User: This site on the aminoacrylate peracid reductase RutC is mostly loops, with greasy side chains interspersed among charges and exposed backbone. How does a nanobody satisfy that mixture?

Target: MTAPAKLPFSKVRRAGSTVYLAGELGFAADGSIPEGIEAQTRNCLSRIKATLEGEGLTMAHVVSCTCYLTDPKDFAAFNAAYAEFFSDPLPVRTTVQSGLMIDAKLEITVIAQA

Starting nanobody: EVQLLESGGGEVQPGGSLRLSCAASGFSISYYWLSWYRQAPGKQREWVSHIEFFGSTYYAESVKGRFTISRDNAKNTLYLQMSSLRAEDTAVYYCARAFPFEKPKDNVWGQGTLVTVKP

Model: The structures and binding changes here are all computed, with nothing measured. Numbering runs sequentially along each chain, without an antibody scheme.

Initially, binder Tyr31, Phe53 and Phe54 gather around target Leu7, while binder Trp33 rests against target Phe27 and Gly31. Binder Glu52 forms a salt bridge with target Arg47. Each step mutates the running best nanobody.

User: Does Phe53Arg + Tyr58Phe weaken or strengthen binding?

Model: It weakens predicted binding. In the starting CDR2, Phe53 lies against target Leu7, and Tyr58 touches target Ala29 and hydrogen-bonds to target Arg47. The variant cannot be placed reliably. A charge beside leucine may be unfavorable, but this step cannot separate the mutations.

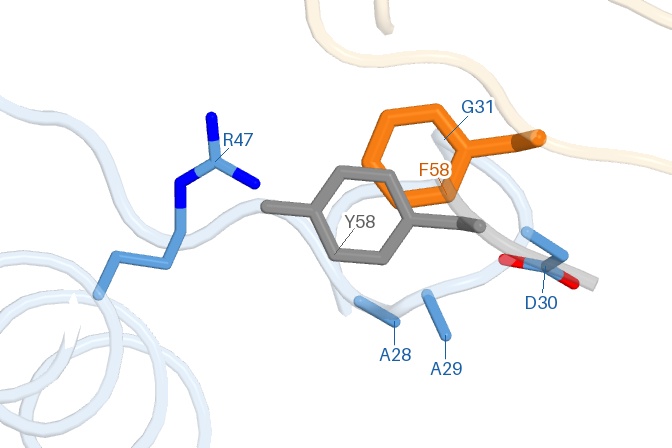
Tyr58Phe near target Ala29 and Arg47, with the old side chain gray, the new one orange and target residues blue. Only one of the repeated predictions is pictured each time, with dashes for its possible hydrogen bonds; some don't hold up in repeat predictions, and the text doesn't count them.

User: Gain, loss or no change from Trp33Tyr + Tyr58Ala?

Model: A predicted loss, again without a trustworthy pose. The CDR1 ring covering target Phe27 and Gly31 shrinks, and the ring against target Ala29 disappears. Either could leave too little surface buried.

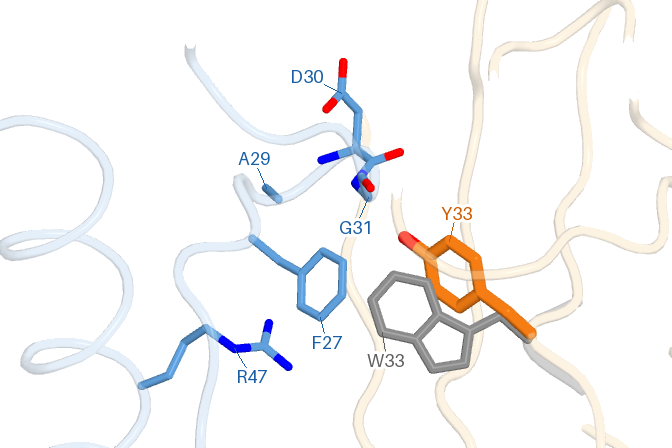
Trp33Tyr near target Phe27 and Gly31, with the variant laid onto the earlier pose.

User: Tell me whether the Ala98Arg variant gains or loses affinity.

Model: It gains predicted affinity and becomes the running best. Alanine at this CDR3 position makes no lasting contact, whereas arginine reaches target Gly31 and hydrogen-bonds to its backbone. Glycine leaves the backbone accessible, which probably suits a long hydrogen-bond donor.

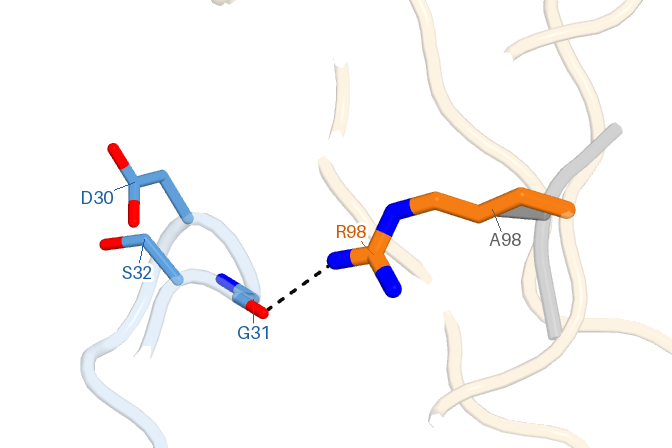
Ala98Arg beside target Asp30, Gly31 and Ser32.

User: Does Arg98Lys weaken or strengthen binding?

Model: It strengthens modelled binding, and lysine is carried forward. The backbone hydrogen bond moves from target Gly31 to Asp30, and binder Phe101 picks up target Met101. Lysine keeps the positive charge with a smaller tip, which may fit this loop more comfortably.

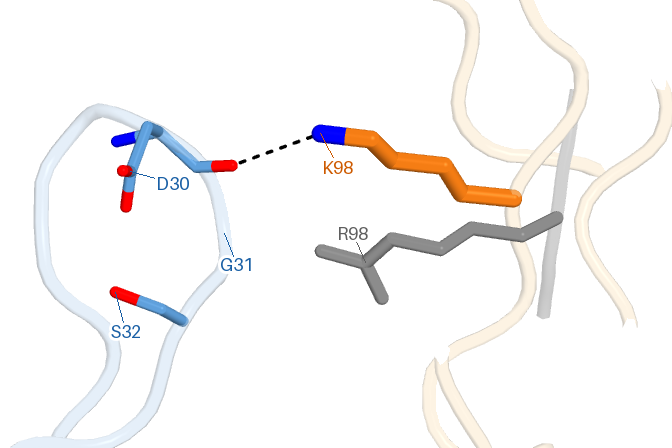
Arg98Lys beside target Asp30, Gly31 and Ser32.

User: Gain, loss or no change from Lys98His?

Model: A computed loss, so lysine stays. The bond to target Asp30's backbone goes, and histidine finds no consistent partner. Shorter and mostly neutral, it probably lacks the reach or charge that lysine and arginine offer.

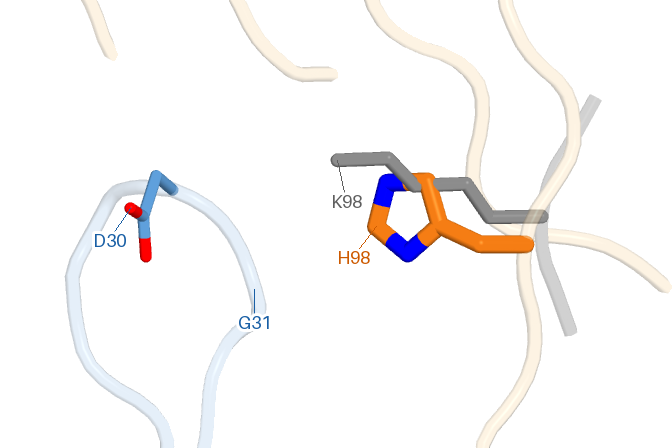
Lys98His near target Asp30 and Gly31.

User: Tell me whether Ser56Asp + Phe101Trp gains or loses affinity.

Model: It gains predicted affinity, and both mutations join the running best. In CDR2, serine's hydrogen bond to target Lys11 becomes a salt bridge from aspartate. In CDR3, the larger tryptophan keeps target Ile102 and trades target Met101 for Leu25 and Phe27. Charge pairing and broader nonpolar coverage could each help, apparently outweighing the loss of binder Lys98's backbone bond.

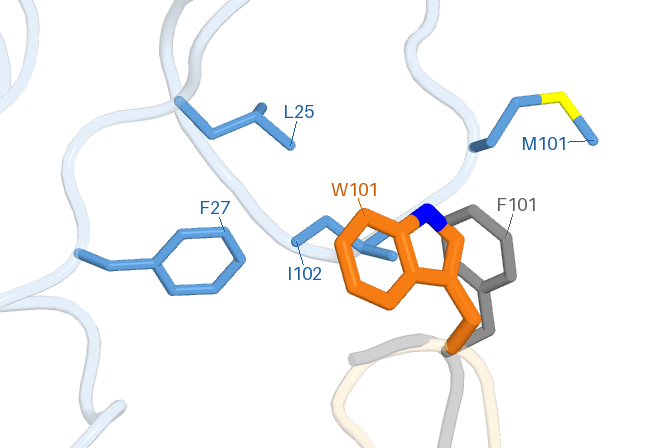
Phe101Trp among target Leu25, Phe27, Met101 and Ile102.

User: Does Trp33Phe + Lys105Asn weaken or strengthen binding?

Model: It is predicted to weaken it. Phenylalanine keeps target Phe27 but leaves target Gly31 to binder His50, while binder position 105 has no stable contact either way. The nanobody shifts: its Pro100 and Trp101 lose target Phe27, and Trp101 exchanges target Leu25 for Leu7. Disturbing that hydrophobic cluster may be the cost.

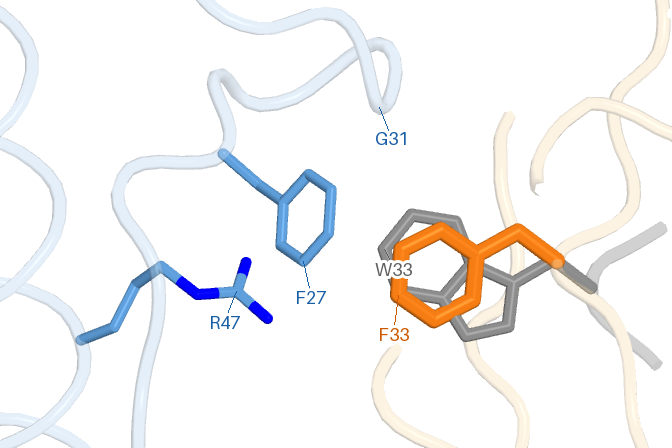
Trp33Phe near target Phe27, Gly31 and Arg47.

User: Gain, loss or no change from Lys98Arg + Glu102Ser?

Model: A large predicted loss. Neither original CDR3 residue holds the target consistently in the running best. Arginine adds a bond to target Asp30's backbone, but the pose moves and binder Trp101 loses target Leu25. These contacts hardly explain so large a drop.

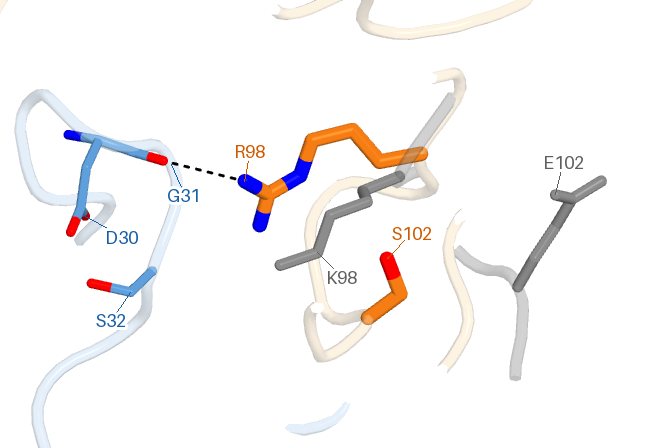
Lys98Arg + Glu102Ser with target Asp30, Gly31 and Ser32.

User: Tell me whether Lys98Arg + Lys105Asn gains or loses affinity.

Model: It loses computed affinity. Arginine bonds to target Gly31's backbone, and asparagine finds no regular partner. As the binder repositions, its Phe54, Pro100 and Trp101 lose target Ser10, Phe27 and Leu25, respectively. The new hydrogen bond seems poor compensation for that packing.

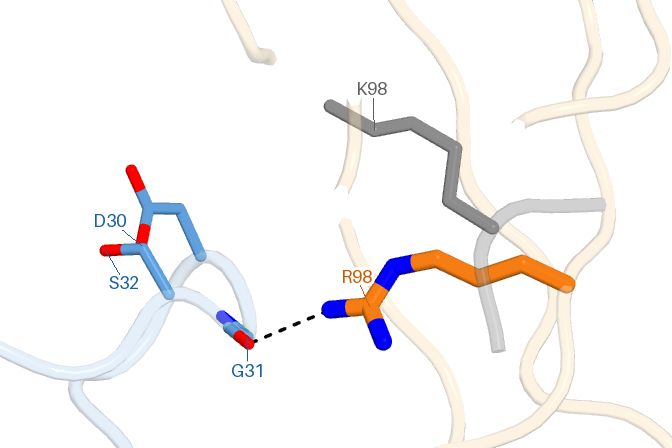
Lys98Arg beside target Asp30, Gly31 and Ser32.

User: Does Trp33Phe alone weaken or strengthen binding?

Model: It weakens predicted binding. The smaller ring again keeps target Phe27 and loses Gly31, and binder Trp101 comes away from target Leu25 and Phe27. Binder His50 reaches target Gly31 and binder Lys98 regains its backbone bond, without making up the difference. Trp33's broad ring may therefore also support neighboring contacts.

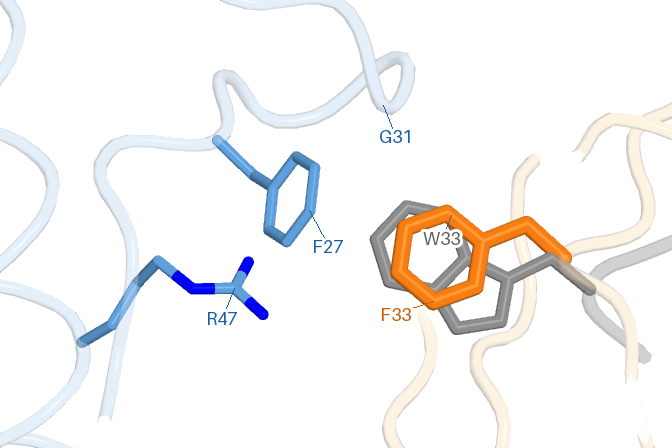
Trp33Phe with target Phe27, Gly31 and Arg47.

User: Gain, loss or no change from Phe53Leu?

Model: Essentially no predicted change, so phenylalanine stays. Leucine still meets target Leu7 but no longer reaches target Phe9. Hydrophobic contact with Leu7 appears sufficient here, even without an aromatic ring.

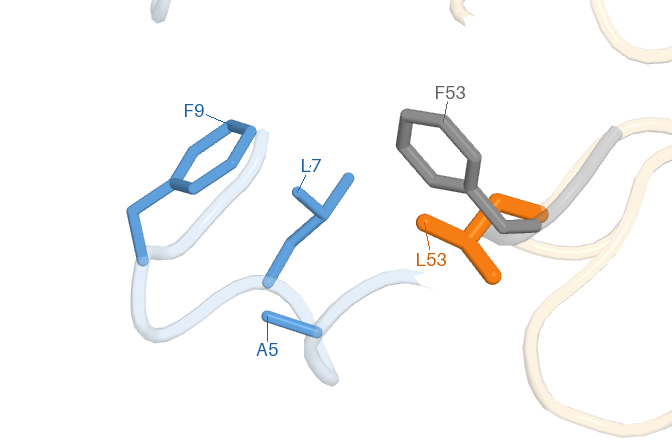
Phe53Leu near target Ala5, Leu7 and Phe9.

User: Tell me whether Lys105Asn alone gains or loses affinity.

Model: It loses modelled affinity, although neither side chain engages the target steadily. Binder Trp101 swaps target Leu25 and Phe27 for Phe9, binder Phe54 loses target Ser10, and binder Ser30 gains a bond to target Ala5's backbone. The effect looks indirect, perhaps through the shape of CDR3.

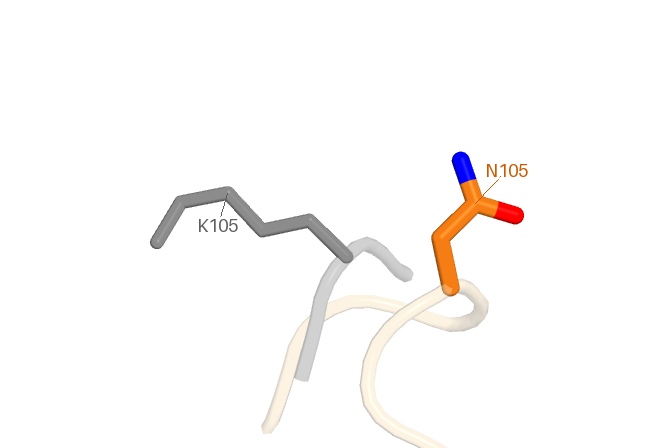
Lys105Asn, with no target residue close enough to draw.

User: Does Asp56Leu + Tyr58His weaken or strengthen binding?

Model: It is expected to weaken it. Leucine only grazes target Lys11, where aspartate makes a salt bridge. Histidine keeps target Ala29 but drops the hydrogen bond to target Arg47. Losing the charge pair is a plausible cause, though neither mutation is isolated.

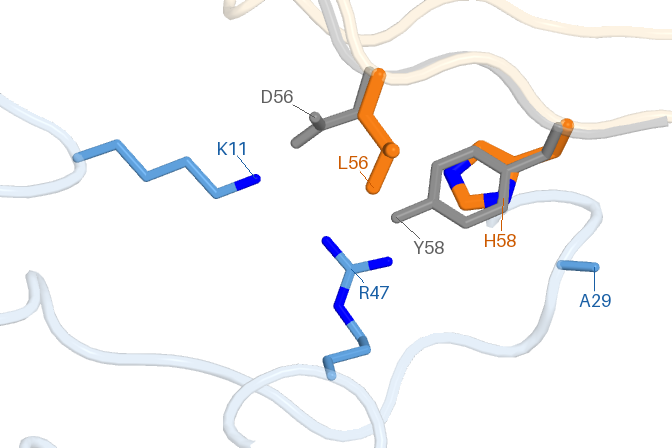
Asp56Leu + Tyr58His near target Lys11, Ala29 and Arg47.

User: Gain, loss or no change from Tyr58Ile + Pro100Phe?

Model: A large computed loss. Isoleucine retains target Ala29 but cannot bond to target Arg47. Phenylalanine gives up proline's contact with target Phe27 and merely brushes target Ile102. The pose changes, parting binder Tyr31 from target Lys6 and binder Trp101 from target Phe27. Proline's rigidity may help organize CDR3, but isoleucine could share the blame.

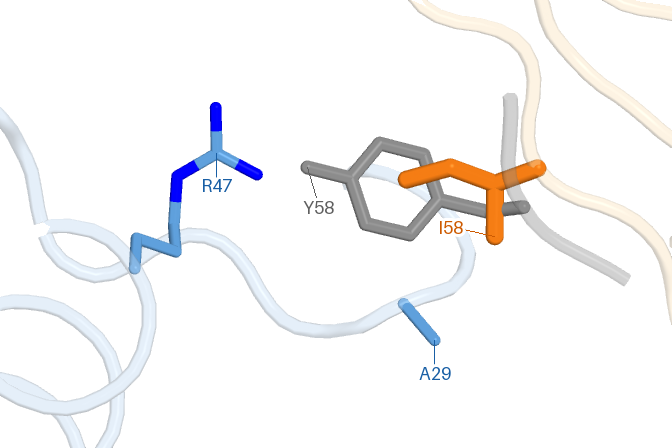
Tyr58Ile near target Ala29 and Arg47.

User: Tell me whether Glu102Ser alone gains or loses affinity.

Model: It loses a great deal of predicted affinity, so it could account for the drop seen alongside Lys98Arg. Neither glutamate nor serine has a persistent target contact, and binder Trp101 again loses target Leu25. Glutamate might stabilize CDR3, but the contacts leave the size of the effect unexplained.

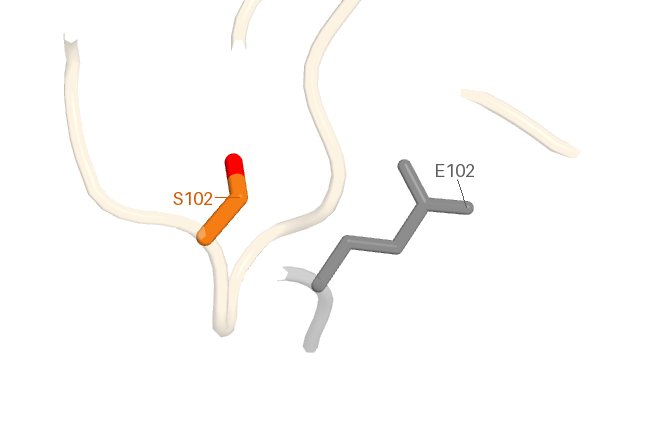
Glu102Ser, with the old binder laid onto the new pose and no target residue close enough to draw.

User: Does Tyr58Phe alone weaken or strengthen binding?

Model: Neither; predicted binding is about steady, and tyrosine stays. The ring still rests on target Ala29, so the hydroxyl's lost bond to target Arg47 seems dispensable. That points toward Phe53Arg as the trouble in the first step, although the surrounding design differs.

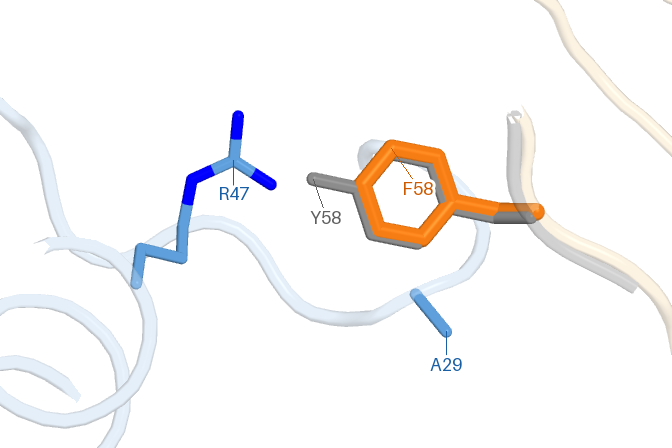
Tyr58Phe beside target Ala29 and Arg47.

User: Gain, loss or no change from Ser30Tyr?

Model: No appreciable change is predicted, so serine stays. In CDR1, serine touches target Ala5, while tyrosine extends over target Lys6 and Leu7 too. Binder Tyr31 also gains a bond to target Ala5's backbone. This stretch near the target's terminus may be too exposed or mobile to reward extra contact.

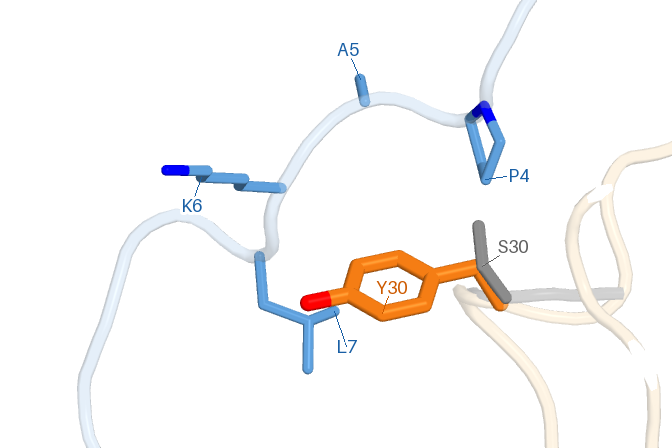
Ser30Tyr along target Pro4, Ala5, Lys6 and Leu7.

User: Which design comes out best overall?

Model: The one carrying Ser56Asp + Ala98Lys + Phe101Trp. Its predicted binding is far better than the starting nanobody's, with moderate confidence in the modelled interface.

Final nanobody: EVQLLESGGGEVQPGGSLRLSCAASGFSISYYWLSWYRQAPGKQREWVSHIEFFGDTYYAESVKGRFTISRDNAKNTLYLQMSSLRAEDTAVYYCARKFPWEKPKDNVWGQGTLVTVKP

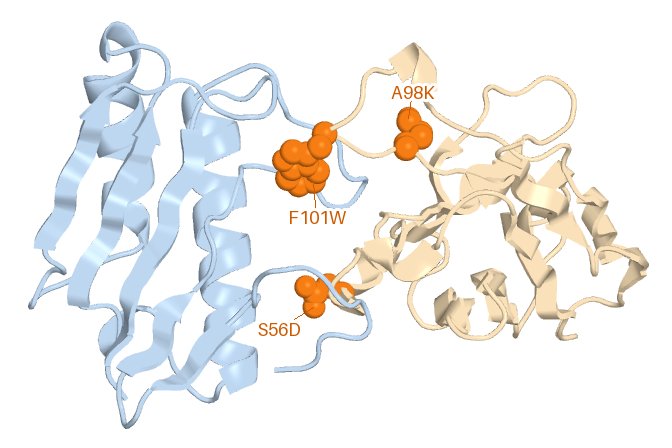
The final complex, with the target pale blue, the binder pale orange and the side chains of Ser56Asp + Ala98Lys + Phe101Trp as orange spheres.

User: What does this target want from a binder?

Model: The predictions favor two hydrophobic patches flanked by complementary charges. Binder Trp33, Pro100 and Trp101 surround target Phe27, with Trp101 extending to target Leu25 and Ile102. Binder Tyr31, Phe53 and Phe54 cover target Leu7, and leucine serves about equally at position 53. Acidic binder residues Glu52 and Asp56 pair with target Arg47 and Lys11, although the benefit of Asp56 is seen only together with Trp101.

On the binder, position 58 does well with tyrosine or phenylalanine against target Ala29. Position 98 favors lysine over arginine, histidine or alanine, even though its backbone bond does not persist in the final design.

The predictions argue against shrinking binder Trp33 and, less certainly, against putting a charge at 53, removing the acid at 56 or replacing Pro100. Extra bulk at binder position 30 brings no clear benefit. They also favor keeping binder Lys105 and especially Glu102, which matter despite having no steady hold on the target.